Antibody Fv variants against a bacterial four helix bundle protein

The target is a bacterial four helix bundle protein: MAAASSQEIRPPQSEIQNSKLSPEAMKARTKQFALRIIRVVQALPERNRTADVIGRQLLRAGTSVGANYRAACRAKSRADFISKMGTVEEEADEVLYWMELLIESNLVKKEKLESLMAEGHEIVAIIVSSINTARHGPRKN

The starting Fv, numbered sequentially along each chain: VH: QVQLVQSGAEVKKPGASVKVSCKAFGYTFTSYFIHWVRQAPGQGLEWVGWINPDSGDTRYAQKFQGRVTMTRDTSISTAYMELSRLRSDDTAVYYCARAKWYLRFTTESWGQGTMVTVSS VL: DIQMTQSPSSVSASVGDRVTIACQASQYIRNYLNWYQQRPGKAPQLLIYAASRLESGVPSRFSGSGSGTDFTLTINSLQPEDFATYYCQQSLLEPVTFGGGTKLEIK

Folding the sequences together gives this model.
């Protein structure tokens, strides 16, 4: 019940909303997001089947956001970039879903996750903005 | 039970300023963003900006940049919006609204509104 | 900025009818779309968030659907208290933007 409360999960305060970050800044941001997810999973109640199942899913999705973002940065075409960023969007949304389940199942207090969920929504917004820009940008041969 | 109670109606002349207050009840004031939204008579809803009561950080819609200031007093759980250099087209009902705790742009609780009338 | 276009601007319907209101975003917003109800002389109230999730206390006759750019609010079995104006609002990006509203009049 209280294992998540033994670690303070403090995000860096985000001062940038909907701004297009450099790829390197976004790589760093998604890495920090993954590290915060790891700490949440580490703090889940031990010997709890529900926490174990949700925690495994959260850990996979949370660490995949940054990994897939890095892959999108290596895209070979606009279409490849859009496809790979779509995967990043899906993983980020899935992270939000697992965190909702942790809160609604009373495994983690919402106060401990509120800033991390807000960051997750900001990451989704940045990803969606990047996809929109790629779709509507100048055409290249 | 969450409640936002706003200050009363104001009548102002062009060029003046108005400061609307929004007092929060029934929740931890610093944990939720407060938005300000206005509605001119017979018109739709227009976003003015938000304040994070914890940090005091703000963001304003571009058309209000330089004329609006949002502040708060955490000791009395009250947010404020001040609009300066008033014009007749600033005549509107001004609402404060509290966002969901994790969805910054989704407002779930609204104040009753404050009518601000700007006339010569 | 993301433009939100609502249609129709007004609709008249009878108690018991099914009413559909459309909202279109000028660019992809996934499911970051809210619906508000505003009764005459009152503040807006959140009905639906994340395109399809009902806010606590909202009757099940209200439903939202859609994703991407095209969204719909549906009111099944219209009741007298549903006389109001309805607004959509994108919740993805600043600036926060609303649709122009749909006034529902009940005969």
């Amino acid at each position: 019940m209280a294992a998540a409360s033994s670690q303070e999960i403090r995000p860096p305060q985000s001062e940038i909303q909907n701004s297009k970050l450099s790829p390197e800044a976004m790589k760093a941001r998604t890495k920090q997001f993954a590290l915060r997810i790891i700490r949440v999973v580490q703090a889940l109640p031990e010997r709890n089947r529900t926490a174990d199942v949700i925690g495994r899913q959260l850990l996979r999705a949370g660490t995949s956001v940054g990994a897939n973002y890095r892959a999108a940065c290596r895209a070979k075409s606009r279409a490849d970039f859009i496809s790979k960023m779509g995967t990043v969007e899906e993983e980020a949304d899935e992270v939000l879903y697992w965190m909702e389940l942790l809160i609604e199942s009373n495994l983690v207090k919402k106060e401990k996750l509120e800033s991390l969920m807000a960051e997750g929504h900001e990451i989704v917004a940045i990803i969606v903005s990047s996809i929109n820009t790629a779709r509507h940008g100048p055409r290249k041969n | 039970q969450v409640q936002l109670v706003q200050s009363g109606a104001e009548v102002k002349k062009p060029g003046a300023s108005v400061k609307v207050s929004c007092k929060a009840f029934g929740y931890t004031f610093t944990s939720y963003f407060i938005h300000w939204v206005r509605q001119a008579p017979g018109q739709g809803l227009e976003w003015v900006g938000w304040i994070n009561p914890d940090s005091g950080d703000t963001r304003y819609a571009q058309k209000f940049q330089g004329r609006v200031t949002m502040t708060r007093d955490t000791s009395i759980s009250t947010a404020y919006m001040e609009l300066s250099r008033l014009r007749s087209d600033d005549t509107a009902v001004y609402y404060c609204a509290r966002a969901k705790w994790y969805l910054r742009f989704t407002t779930e609780s609204w104040g009753q509104g404050t009518m601000v009338t700007v006339s010569s | 900025d993301i433009q939100m276009t609502q249609s129709p601007s007004s609709v008249s319907a009878s108690v018991g009818d099914r009413v559909t209101i459309a909202c279109q975003a000028s660019q992809y917003i996934r499911n970051y779309l809210n619906w508000y109800q505003q009764r005459p002389g009152k503040a807006p109230q959140l009905l639906i968030y994340a395109a399809s999730r009902l806010e606590s206390g909202v009757p099940s006759r209200f439903s939202g659907s859609g994703s991407g750019t095209d969204f719909t609010l549906t009111i099944n079995s219209l009741q007298p208290e549903d006389f109001a104006t309805y607004y959509c609002q994108q919740s993805l990006l600043e600036p926060v933007t609303f649709g122009g509203g749909t006034k529902l009049e009940i005969k």

All the structures and changes in binding described here are computed predictions, and none has been measured.

The first variant is heavy W101→P, with the starting Fv as the template. This CDR-H3 tryptophan lies against target I103, K110, E114 and M117. The mutation is predicted to strengthen binding, and the variant becomes the template. Proline keeps only the E114 contact, but the Fv shifts and heavy Y102 now meets E114 too. A smaller, stiffer residue may help the loop settle against the helix.

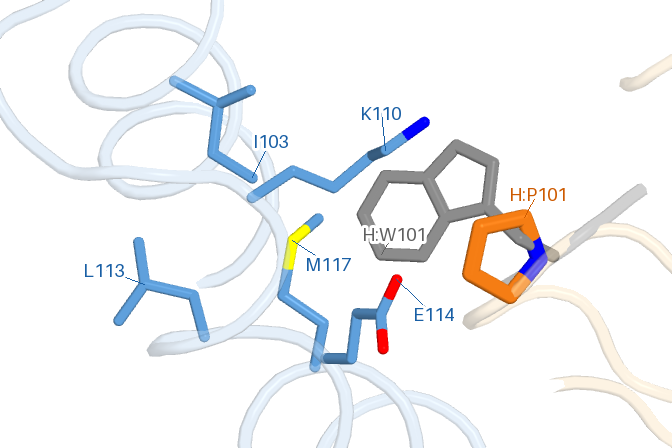
Heavy W101→P near target I103, K110, E114 and M117, with the old side chain gray, the new one orange and target residues blue. These views use one predicted model apiece and draw its polar contacts as dashes; the text goes by what most predictions agree on, which may be fewer bonds.

Next is heavy W50→Y + light L92→Y. Heavy W50 only grazes target Q13, while light L92 in CDR-L3 rests on target A125 and V128. The pair scores far below the template and is dropped. The model cannot place this Fv reliably, so there are no new contacts to interpret. Tyrosine may be too bulky at light 92, but either mutation could be responsible.

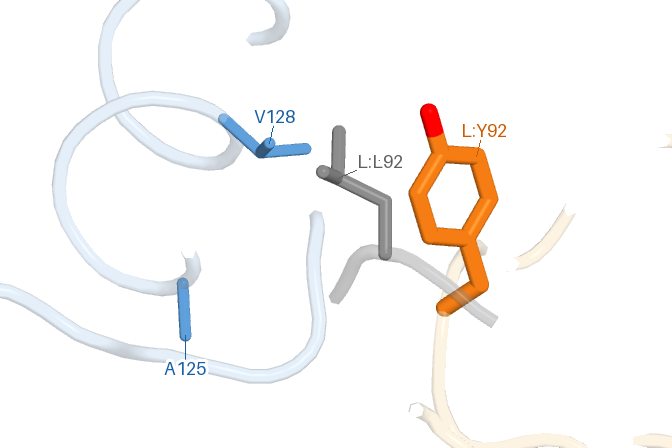
Light L92→Y with target A125 and V128.

Heavy L103→V shortens a CDR-H3 side chain that leans on target H121. This variant is expected to be a weaker binder, so leucine stays. Valine makes no lasting contact, and in the shifted pose heavy P101 leaves target E114 while heavy F105 picks up target Q13. Valine probably lacks the reach to cover the histidine ring.

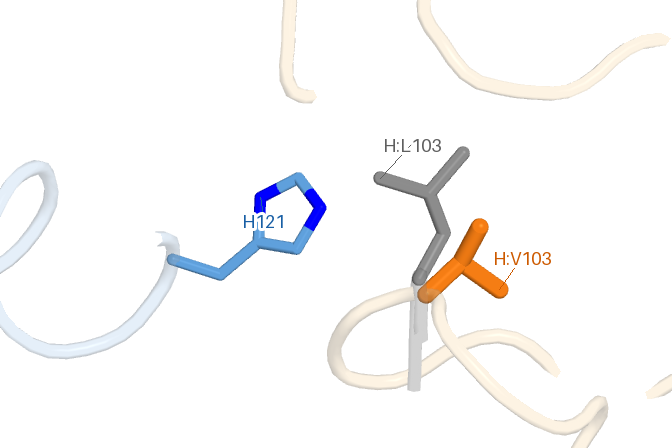
Heavy L103→V beside target H121.

Light Y28→T replaces a CDR-L1 tyrosine that hydrogen bonds to target E89, sits against V128 and has a backbone hydrogen bond with N132. The mutation is predicted to weaken binding and is not kept. Threonine merely brushes target V128, although light L93 gains contact with target S129. The likely problem is size: threonine has a hydroxyl, but cannot both cover the valine and reach the glutamate.

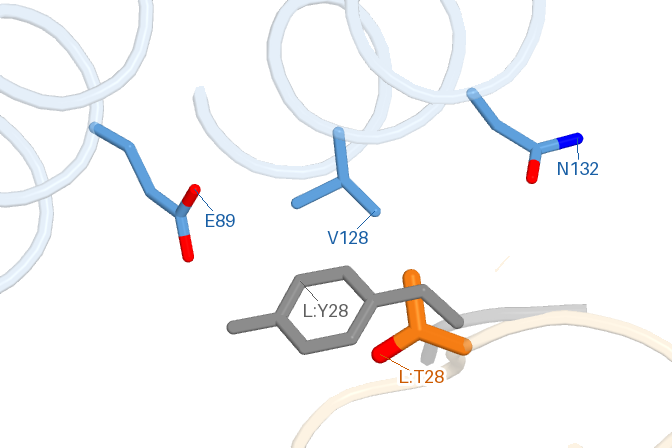
Light Y28→T with target E89, V128 and N132.

Light L93→F + light E94→G changes adjacent CDR-L3 residues. The leucine skims target A125 and S129, and the glutamate has no consistent partner. By the model this variant is more likely to bind, and it becomes the template, keeping heavy P101. The pose adjusts, with light F93 lying across target A125, V128 and S129 and the glycine making no steady contact. A broad ring plausibly suits this patch of short side chains. Added flexibility or the loss of a negative charge near an acidic target could also help, so the credit cannot be divided.

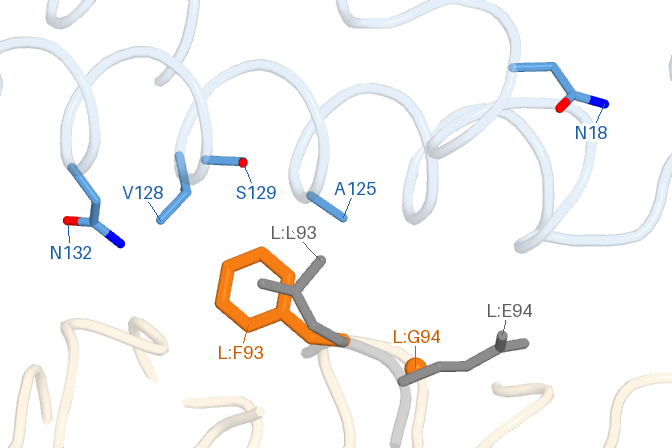
Light L93→F + light E94→G near target A125, V128, S129 and N132.

Heavy L103→V is then made on this template, where the leucine still contacts target H121. It scores below the template and is set aside. The Fv moves, and valine only just reaches the histidine, which again suggests that it is too short.

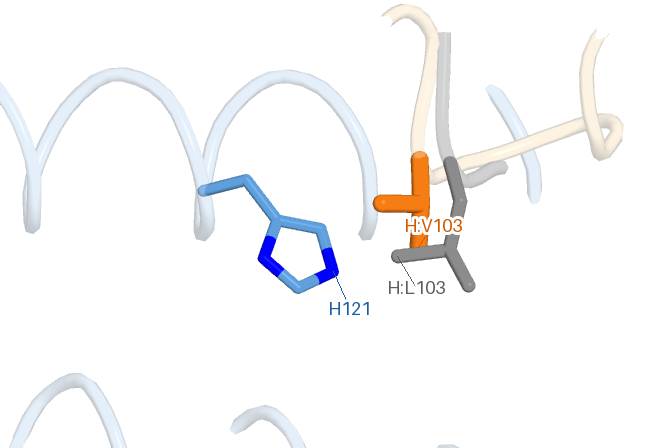
Heavy L103→V and target H121.

In heavy L103→I + light R30→Q, the same leucine over target H121 changes along with a CDR-L1 arginine. That arginine lies against target E89, D93 and V128 and forms salt bridges with both acids. Predicted binding is about the same, and the template stands. Isoleucine holds the H121 contact, glutamine hydrogen bonds to E89, and light Y28 settles against E89 as the pose shifts. Isoleucine seems to supply the bulk that valine lacks, and the new E89 contacts may offset the lost salt bridges.

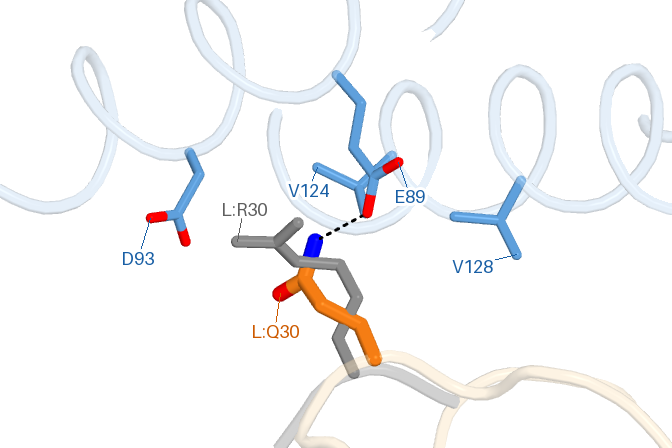
Light R30→Q with target E89, D93, V124 and V128.

Heavy S55→A + light R53→L replaces a CDR-H2 serine that grazes target I9 and a CDR-L2 arginine that forms a salt bridge with target E100. The variant scores about level with the template and is not carried forward. Neither new residue holds a contact, while heavy W50 moves against target I16. The salt bridge may be worth little, as is common for ion pairs open to water, or the new packing may compensate.

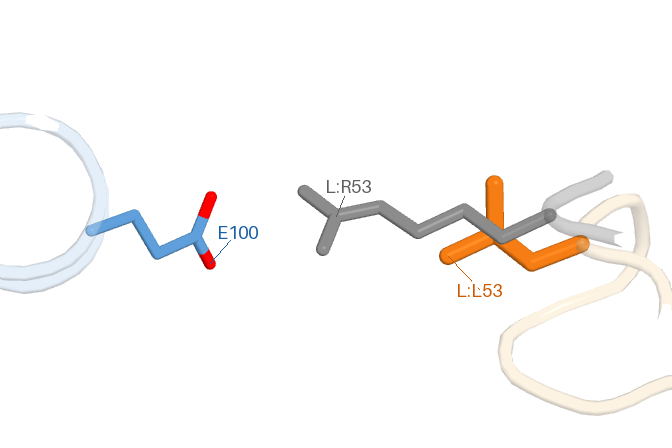
Light R53→L beside target E100.

Heavy D57→N removes the charge from a CDR-H2 residue in slight contact with target I9. The model finds it about equally likely to bind, so aspartate stays. In a shifted pose, asparagine rests against target E15 and hydrogen bonds to it. An amide is a more natural partner for glutamate, but a bond to a target loop may gain too little to matter.

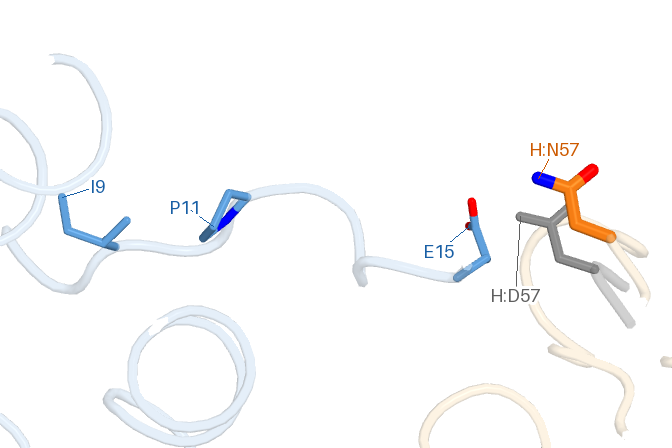
Heavy D57→N near target I9, P11 and E15.

Next comes heavy T107→D + light R30→K. The CDR-H3 threonine has no regular target contact, and the arginine bridges target E89 and D93 while touching V128. This variant is expected to be a much weaker binder and is dropped. Lysine still touches both acids, but gives up V128 and the E89 salt bridge. The Fv shifts, adding a hydrogen bond from heavy Y32 to target K110 and a backbone one from heavy Y102 to target H121. Since the variant with glutamine at light 30 holds level, these contacts hardly explain so large a loss. Aspartate might disturb CDR-H3 or be repelled by the acidic target, but it is not tested alone.

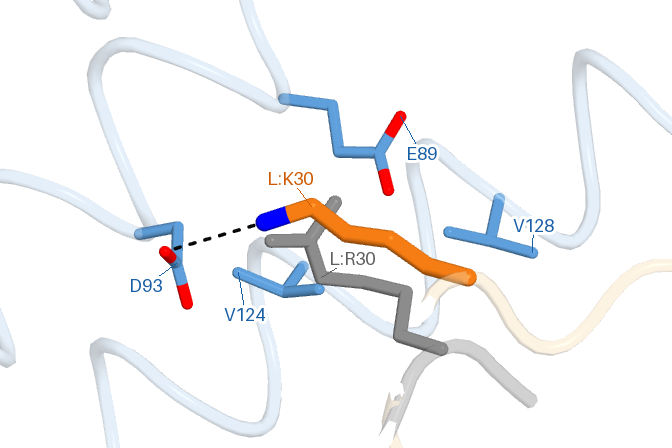
Light R30→K with target E89, D93, V124 and V128.

Light Y32→T changes a CDR-L1 tyrosine that hydrogen bonds to target H121 and covers both H121 and V124. It is predicted to weaken binding greatly, and the template is unchanged. Threonine has no stable contact. The shifted pose brings heavy R104 against target E122 and light R30 against V124, apparently a poor substitute for the ring and its far-reaching hydroxyl.

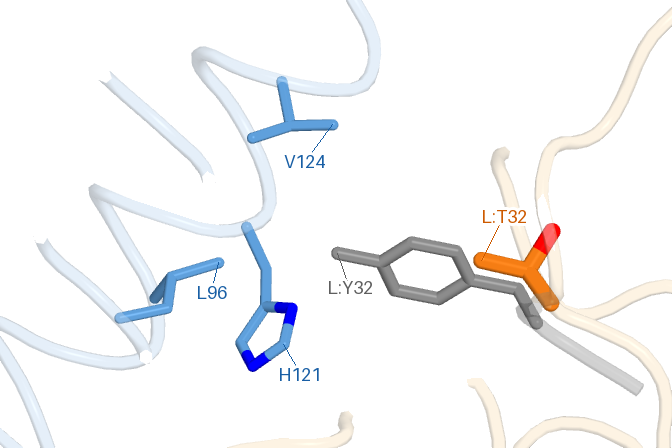
Light Y32→T near target L96, H121 and V124.

Light Y32→L puts an aliphatic side chain in place of that same tyrosine over target H121 and V124. The variant scores far below the template and is discarded. No dependable pose emerges. Taken with threonine, this suggests that neither a hydroxyl nor hydrophobic bulk is enough, and that the site favors tyrosine's combination of length, flat ring and hydrogen bond.

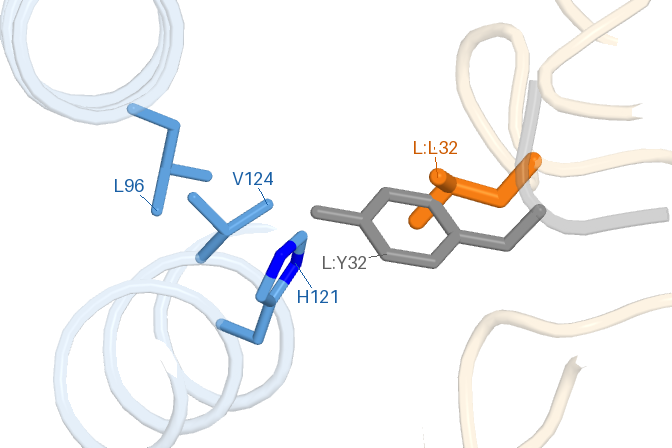
Light Y32→L near target L96, H121 and V124.

Heavy R104→Y replaces a CDR-H3 arginine that forms a salt bridge with target E122, touches A118 and hydrogen bonds to the backbone of E8. The variant is expected to be a stronger binder and becomes the template. Tyrosine lies against target H121, and the interface rearranges. Heavy Y32 gains target E114 and heavy P101 gains M117, while heavy Y102 stops packing against E114 and heavy L103 leaves H121. Heavy K100 also ends up near target K110, a like charge. Aromatic contact with the histidine and the reseated loop probably outweigh these costs.

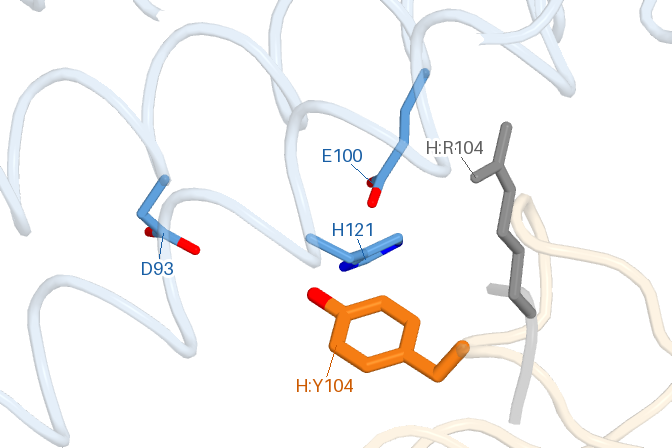
Heavy R104→Y, with the old binder laid onto the new pose, near target D93, E100 and H121.

Heavy D57→T alters a residue that has no steady contact in this template. Predicted binding is essentially unchanged, and the mutation is not kept. Threonine finds no partner either, though a shift adds hydrogen bonds from heavy Y32 to target E114 and from light Y28 to target E89. As with asparagine, the position appears tolerant.

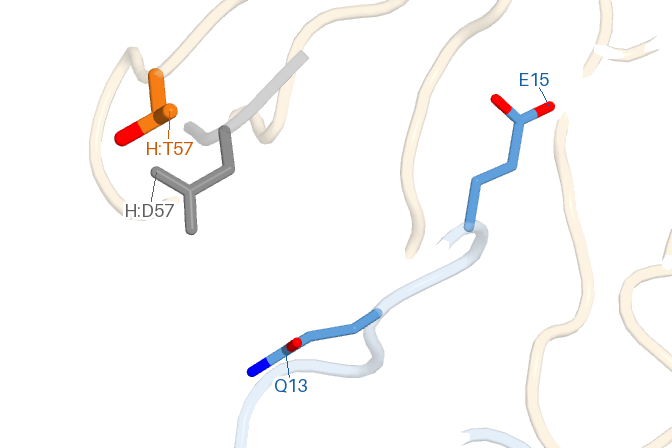
Heavy D57→T with target Q13 and E15.

The best design is heavy W101→P + heavy R104→Y + light L93→F + light E94→G. It scores far above the start, with a confidently predicted interface: VH: QVQLVQSGAEVKKPGASVKVSCKAFGYTFTSYFIHWVRQAPGQGLEWVGWINPDSGDTRYAQKFQGRVTMTRDTSISTAYMELSRLRSDDTAVYYCARAKPYLYFTTESWGQGTMVTVSS VL: DIQMTQSPSSVSASVGDRVTIACQASQYIRNYLNWYQQRPGKAPQLLIYAASRLESGVPSRFSGSGSGTDFTLTINSLQPEDFATYYCQQSLFGPVTFGGGTKLEIK

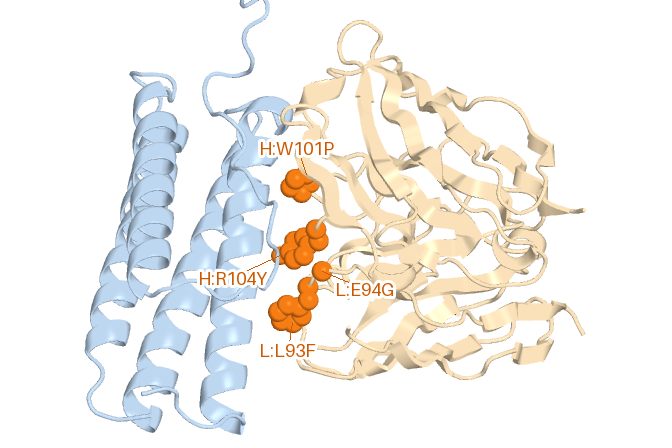
The whole final complex, with the target pale blue, the binder pale orange and side chains that differ from the start as orange spheres.

For this target, the predictions favor aromatic side chains along the helix running from E114 to S129. Target H121 is central, contacted by light Y32, heavy Y104 and heavy F105, and the clearest requirement is tyrosine at light 32. Further along, light Y28, L92 and F93 cover the patch formed by target A125, V128 and S129. Proline is favored over tryptophan at heavy 101, where it sits against target E114, M117 and A118, while heavy Y102 reaches target I103, E104, K110 and M117.

Charge pairs look more negotiable. Light R30 suits target E89 and D93, and light R53 suits E100, yet variants lacking either can score level. Heavy 57 tolerates both small polar replacements tried. The predictions argue against removing the tyrosine at light 28 or 32, and against valine at heavy 103 while that position covers target H121. They also disfavor heavy W50→Y + light L92→Y and heavy T107→D + light R30→K, each judged only as a pair.